User: The target is DSBA oxidoreductase from Streptomyces purpureus: MSDSTPDSTAAPVVLDVWCELQCSDCHSALTDIHALRERYGDRLEVRLRHFPLEKHKHAFAAAQAAEEAAEQGQGWAYAEAVLARTEELTARGEPVLVEVARELGLDAEEFDTALIDGRHILIVDADQAEGKAIGVTGTPTYVIGGERLDGGRSQEGLRERIEAIADRLLAQG

The starting design is a 75-residue minibinder: DEEFRKQHTFLSRSEFERYFKALLNMAENFGVDEEDMLSKFKGAKSEEDFKERWKKVGEKAYREYKERKARRRRQ

Backbone model:
């Protein structure tokens, strides 16, 4: 199938954010993610890559929930809403995931079953395996232009570094 | 059962429990025969083999479930 657009070779720069939804540092990262989206618009694609940390009891379930929300068209809205409630998720677990889905108007019946029947388990496992293979050890971790940037300890200067890489890639292509 | 568990020691205990519980729920939720579904994993020899089988079985079951659900909505 031919691509008829004159700029079909102008693919967006991809920013992968390795993240899990029980992580408060990933919540803190949303400010930078929003700023990057505003600055680059369609020239930057920000992708959430699942990296549920073993120490966070509800992170795997939350990743599956985000995939179901994405299936229903609201993946990032869901992920951000859950990140705003990391303390609640830690204390209460799965009920928080269902509450967020209802607040966003998702298909609650389909959502409830999707949390337990494993339909998204391989997507989450594959992301986690890829993250481990490229050296991700904590969240958030950013990958852009083949460079891995660890945001788990400090966010200082991180957005500026990502911008520098994105600007270089966009100038090259 | 215990025989199924013994055949899949290449998975950690937590991984096995996650996948096994998901298979039981998938069979119930997608309306697939549980014994038939479990039989697809008999003889899996590695984590990679198991996950390849999971992908095939799970994607088929989910696709068929969505098709049945779509037909019900048009009645």
């Amino acid at each position: 199938m031919s691509d008829s657009t004159p700029d079909s070779t102008a693919a967006p720069v991809v920013l992968d954010v390795w993240c899990e939804l029980q992580c408060s540092d990933c919540h803190s990262a949303l400010t930078d993610i929003h700023a990057l989206r505003e600055r680059y618009g369609d020239r930057l694609e920000v992708r959430l890559r699942h990296f549920p940390l073993e120490k966070h009891k509800h992170a795997f379930a939350a990743a599956q929930a985000a995939e179901e929300a994405a299936e229903q068209g609201q993946g990032w809205a869901y992920a951000e809403a859950v990140l705003a409630r990391t303390e609640e998720l830690t204390a209460r677990g799965e009920p928080v995931l269902v509450e967020v889905a209802r607040e966003l108007g998702l298909d609650a019946e389909e959502f409830d079953t999707a949390l337990i029947d494993g339909r998204h388990i391989l997507i989450v496992d594959a992301d986690q395996a890829e993250g481990k293979a490229i050296g991700v050890t904590g969240t958030p971790t950013y990958v852009i232009g083949g460079e891995r940037l660890d945001g788990g300890r400090s966010q200082e200067g991180l957005r500026e570094r990502i911008e520098a890489i994105a600007d270089r890639l966009l100038a090259q292509g | 059962d215990e025989e199924f568990r013994k055949q899949h020691t290449f998975l950690s205990r937590s991984e096995f429990e996650r996948y096994f519980k998901a298979l039981l729920n998938m069979a119930e939720n997608f309306g697939v025969d549980e014994e038939d579904m479990l039989s697809k994993f008999k003889g899996a020899k590695s984590e990679e083999d198991f996950k390849e089988r999971w992908k095939k079985v799970g994607e088929k079951a989910y696709r068929e479930y969505k098709e049945r659900k779509a037909r019900r909505r048009r009645q």

Where do they meet?

Advisor: The binder's helices 2 and 4 lie against a mostly helical site. The target offers a hydrophobic patch at F60, I121 and L122, along with acidic residues including D107, E110, D117 and D125. All structures and binding effects here are computed estimates, untested by experiment.

User: Each round mutates the binder's running best. Estimate whether F30H improves, impairs, or maintains binding.

Advisor: It likely improves binding, so F30H is carried forward. In helix 2, F30 only packs against the target's D117. Histidine keeps that contact and adds a hydrogen bond, which plausibly suits a carboxylate better. The binder's Y62 also gains a hydrogen bond to the target's R119.

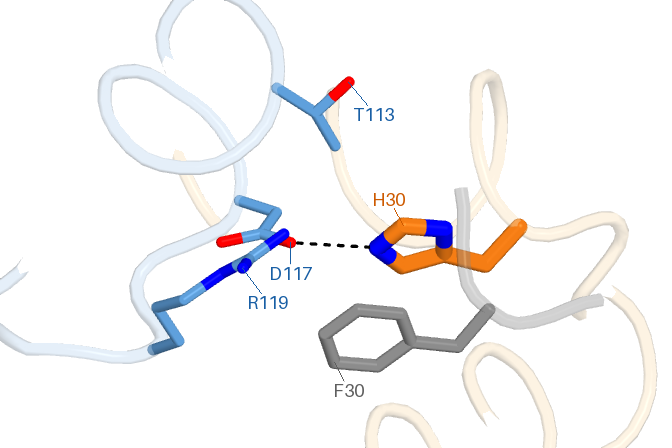
F30H near the target's T113, D117 and R119, with the old side chain gray, the new one orange and target residues blue. Throughout, dashed lines are the polar contacts of just the one model drawn; the text follows the consensus of the predictions, so the two can differ.

User: Does Y65F strengthen or weaken the complex?

Advisor: It is predicted to weaken it and is dropped. Y65, in helix 4, packs against the target's E110 and hydrogen-bonds to it. Phenylalanine, lacking the hydroxyl, touches the target's T113 instead, and the binder's H30 loses its hold on D117. These losses together may explain the setback.

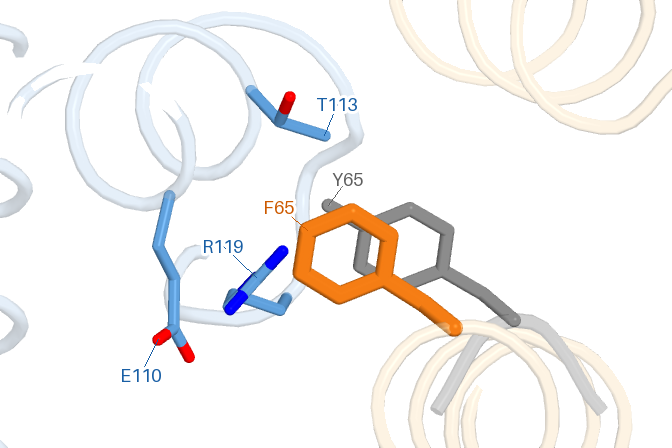
Y65F with the target's E110, T113 and R119.

User: Does Y19M make the association less stable?

Advisor: Yes, in the prediction, so Y19 stays. This helix 2 tyrosine rests on the target's I121, L122 and D125 and hydrogen-bonds to D125, whereas methionine only grazes I121 and L122. The binder's R18 gains a salt bridge to D125 but leaves I121. Looser packing is a plausible cause.

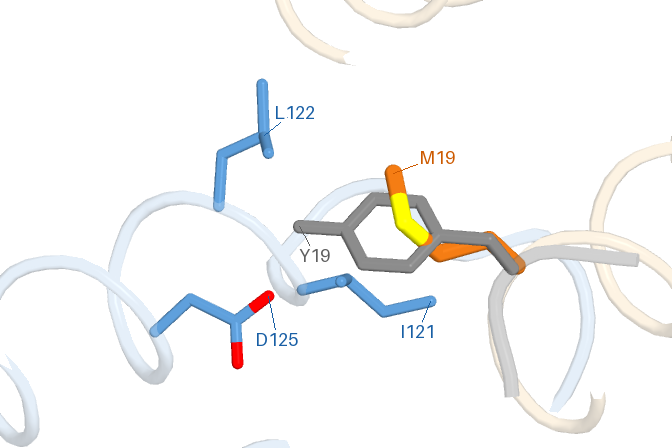
Y19M with the target's I121, L122 and D125.

User: Is the W54F variant an improvement over the running best?

Advisor: Yes, a predicted improvement, and it joins F30H. In helix 4, tryptophan contacts the target's G118 and L122, while phenylalanine keeps only L122. The smaller ring may fit more comfortably, but the contacts alone don't explain the gain.

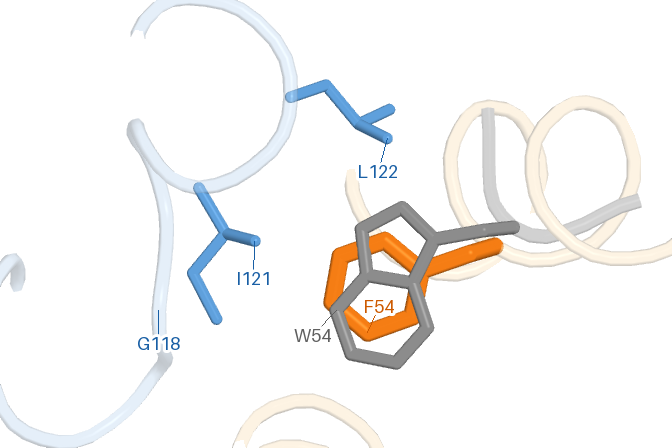
W54F with the target's G118, I121 and L122.

User: What is the estimate for M26K?

Advisor: It likely impairs binding and is set aside. M26, in helix 2, lies against the target's D117. Lysine does too, and adds a hydrogen bond to that residue's backbone. The bond may not repay the cost of drawing a charged group away from water.

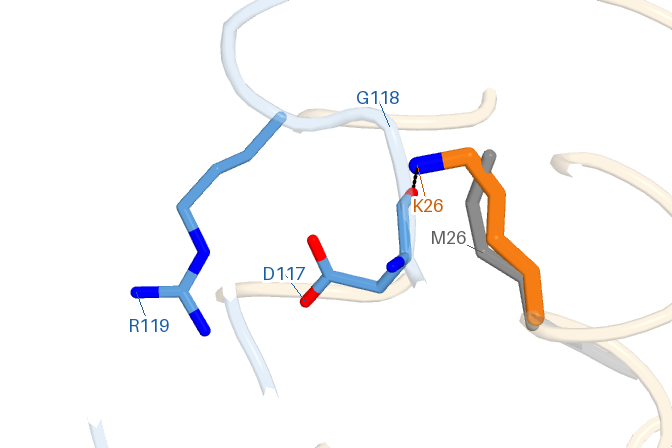
M26K with the target's D117, G118 and R119.

User: Does Y62F make the complex stronger or weaker?

Advisor: Neither, by prediction, so the running best keeps Y62. In helix 4, the tyrosine hydrogen-bonds to the target's E71 and leans on R119. Phenylalanine gives up the bond but spreads across D117, G118 and R119, and the broader packing may balance the loss.

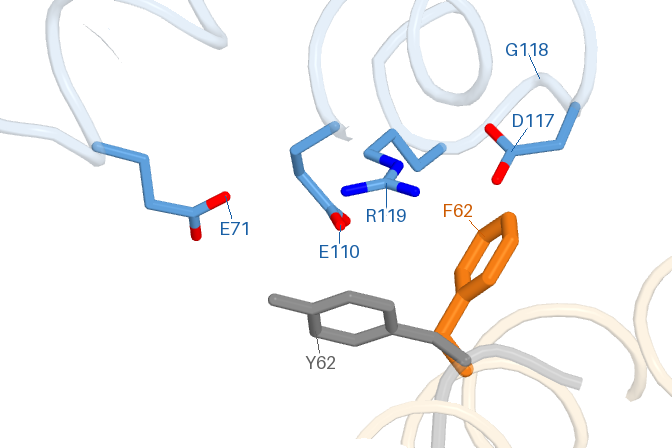
Y62F with the target's E71, E110, D117, G118 and R119.

User: Does M26N destabilize the association?

Advisor: Yes, it is expected to, and M26 remains. Like lysine, asparagine keeps the contact with the target's D117 and adds a backbone hydrogen bond. Since a charged and a neutral polar residue both fare worse, methionine's nonpolar bulk may matter more than that bond.

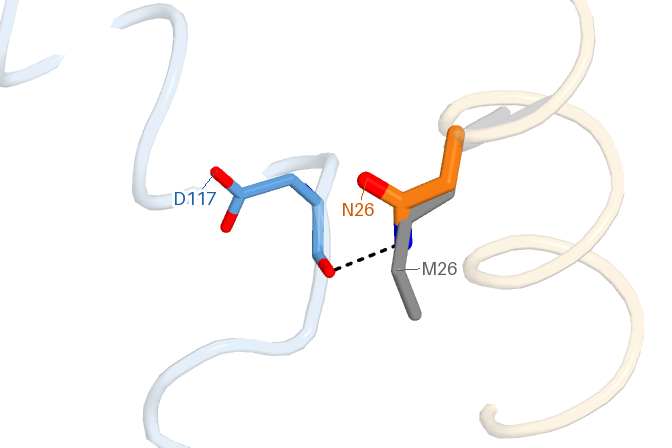
M26N with the target's D117.

User: Does R18F improve on the running best?

Advisor: No, it is a large predicted step backward and is discarded. In the running best, R18 on helix 2 packs against the target's F60 and forms a salt bridge with D125. With phenylalanine, the binder adopts a different pose and the ring meets the target's A126. This suggests arginine helps position the binder.

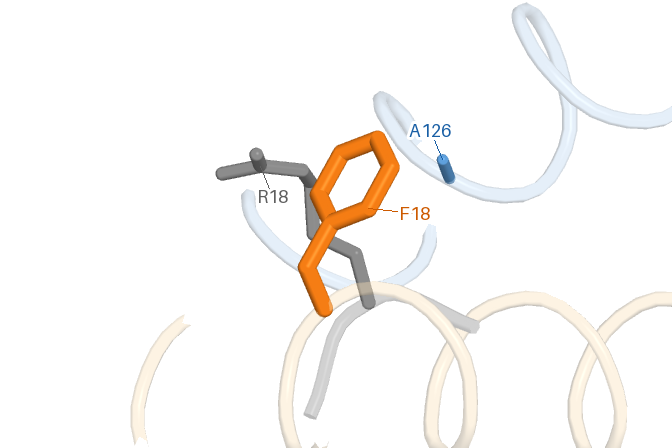
R18F with the target's A126, the old binder laid onto the new pose.

User: Estimate the effect of R18Q on binding.

Advisor: It likely impairs binding severely, so R18 stays. Glutamine still reaches the target's F60 but, being neutral, cannot form the salt bridge to D125. A new contact between the binder's F54 and the target's I121 apparently does not compensate.

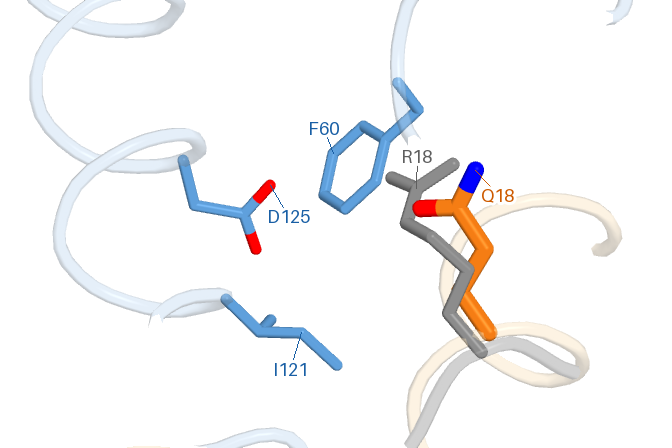
R18Q with the target's F60, I121 and D125.

User: Does Y19I strengthen or weaken the complex?

Advisor: It is predicted to do neither and is not adopted. Isoleucine keeps the target's I121 but loses L122 and the hydrogen bond to D125. Elsewhere, the binder's F54 reaches I121 and its R73 pairs with E109, while its Y65 stops packing on E110 and its K66 nears the like-charged R119. These shifts may roughly cancel.

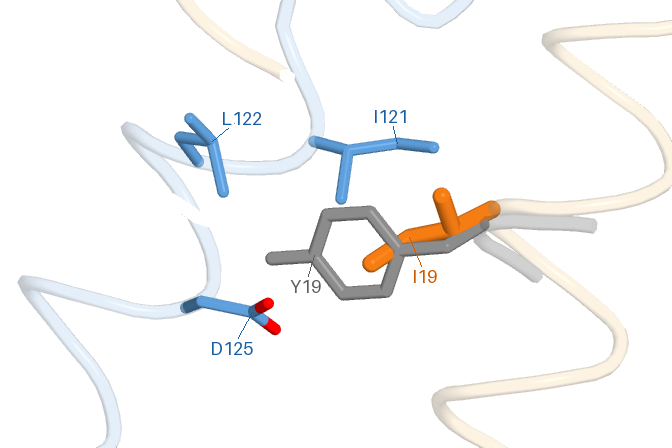
Y19I with the target's I121, L122 and D125.

User: Does K51P make the association less stable?

Advisor: Yes, far less stable in the prediction, so K51 is retained. This helix 4 lysine lies along the target's L122 and forms a salt bridge with D125. The proline variant has no reliable bound arrangement. Proline removes the charge and tends to disrupt helices, and either effect could be responsible.

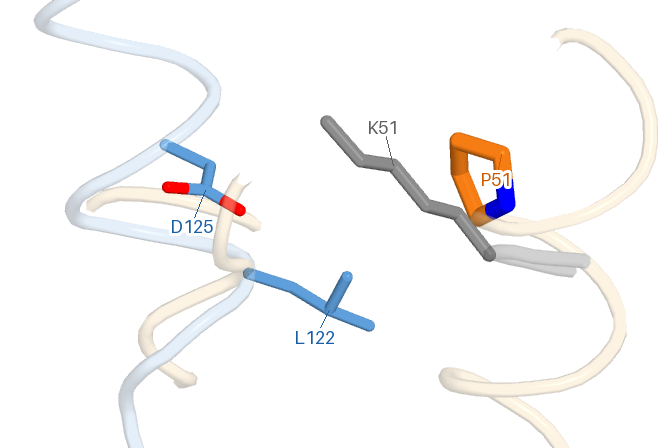
K51P with the target's L122 and D125, the variant laid onto the earlier design's pose.

User: Is F54H an improvement over the running best?

Advisor: No, predicted binding is much worse, and F54 stays. Phenylalanine sits against the target's L122, whereas histidine makes no consistent contact with the target. Its small, polar ring probably suits this hydrophobic surface less than either phenylalanine or tryptophan.

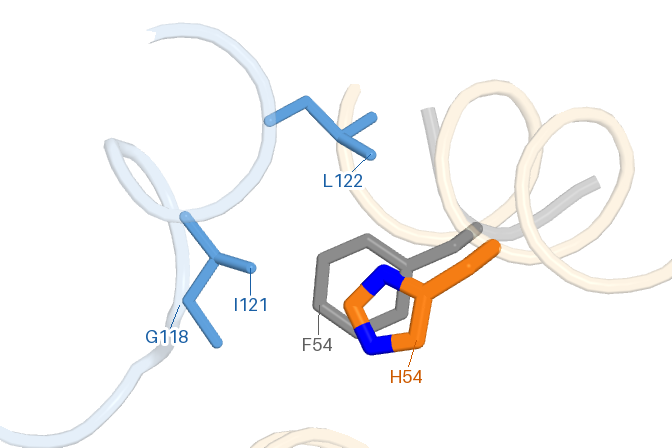
F54H with the target's G118, I121 and L122.

User: Would R18N improve, impair, or maintain binding?

Advisor: It likely impairs binding, though less than glutamine does, and is not kept. Asparagine also holds the target's F60 and loses the salt bridge to D125, again pointing to the charge. The contacts don't explain the milder penalty.

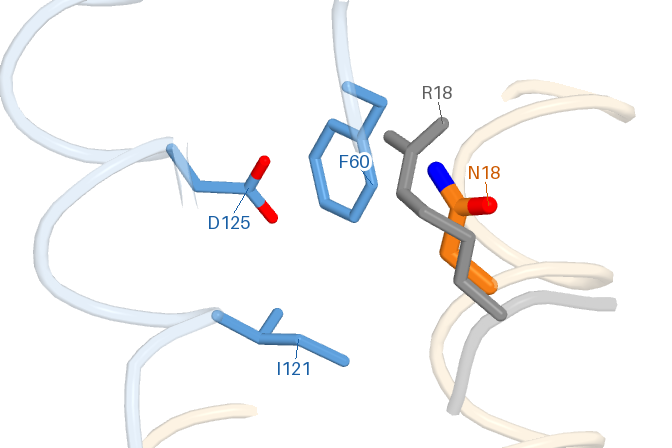
R18N with the target's F60, I121 and D125.

User: With F54 now in place, does Y65F strengthen or weaken the complex?

Advisor: This time it is predicted to strengthen it, and it is carried forward. Y65 here touches the target's E110 and T113 and hydrogen-bonds to E110. Phenylalanine loses the bond but keeps both contacts and reaches E109, while the binder's Y62 also settles against E110. In the earlier round, the same mutation lost E110 altogether. The backgrounds differ only by W54F, which may seat helix 4 so that packing can replace the hydroxyl.

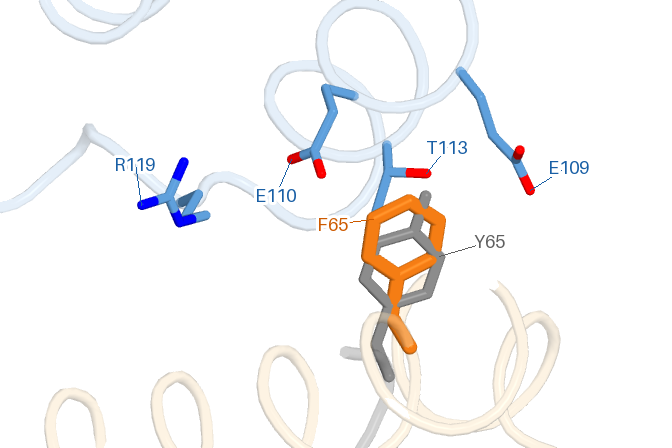
Y65F with the target's E109, E110, T113 and R119.

User: Does R18G destabilize the association?

Advisor: Yes, sharply, according to the prediction, and it is dropped. Glycine has no side chain to meet the target's F60 or D125, and no dependable pose emerges. Its flexibility may also loosen helix 2.

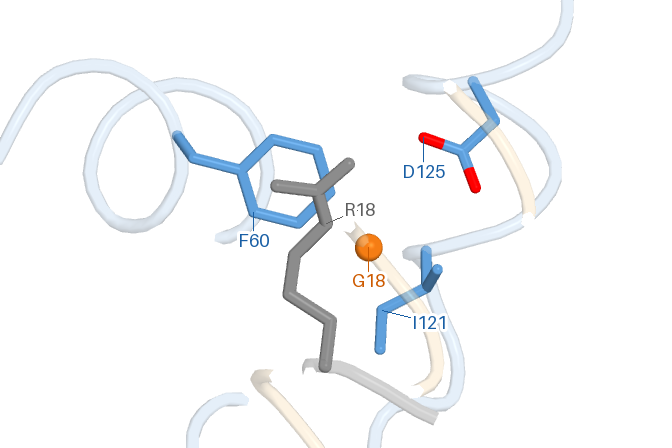
R18G with the target's F60, I121 and D125.

User: Is Y19L an improvement over the running best?

Advisor: No, it is predicted to be on par, so Y19 remains. Like isoleucine, leucine keeps the target's I121 while giving up L122 and the hydrogen bond to D125. The binder's R18, H30 and F54 gain packing on I121, D117 and G118, respectively. That may offset the loss of its R18 salt bridge, its N29 hydrogen bond to D117 and its K55 contact with L122.

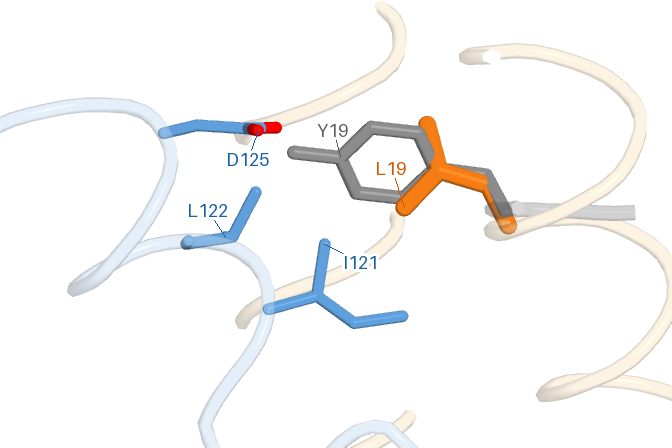
Y19L with the target's I121, L122 and D125.

User: Which design is best overall?

Advisor: The one combining F30H, W54F and Y65F. It is predicted to bind far better than the start, with a confidently modeled interface.

Its sequence is: DEEFRKQHTFLSRSEFERYFKALLNMAENHGVDEEDMLSKFKGAKSEEDFKERFKKVGEKAYREFKERKARRRRQ

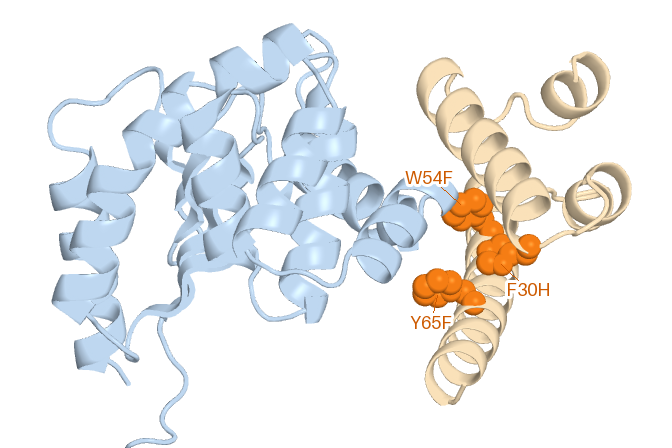
The final complex, with the target pale blue, the binder pale orange and side chains that differ from the start as orange spheres.

User: What does this target want from a binder?

Advisor: On helix 2, the predictions favor arginine at 18, spanning the target's F60 and D125. Every replacement fares worse, although the Y19L variant manages without that salt bridge. Position 19 seems to need firm packing on I121, which tyrosine, isoleucine and leucine all supply. Beside D117, the favored residues are methionine at 26 and a hydrogen-bonding histidine at 30.

On helix 4, they favor keeping K51 and placing phenylalanine at 54 against the target's L122. Position 62 accepts tyrosine or phenylalanine. At 65, phenylalanine is favored along E109, E110 and T113, but only with F54 present. The binder's K66, K69 and R72 form modeled salt bridges with the acidic D107, E109 and E110, though no round tests them.

The predictions argue against neutral residues at 18, methionine at 19, lysine or asparagine at 26, proline at 51 and histidine at 54.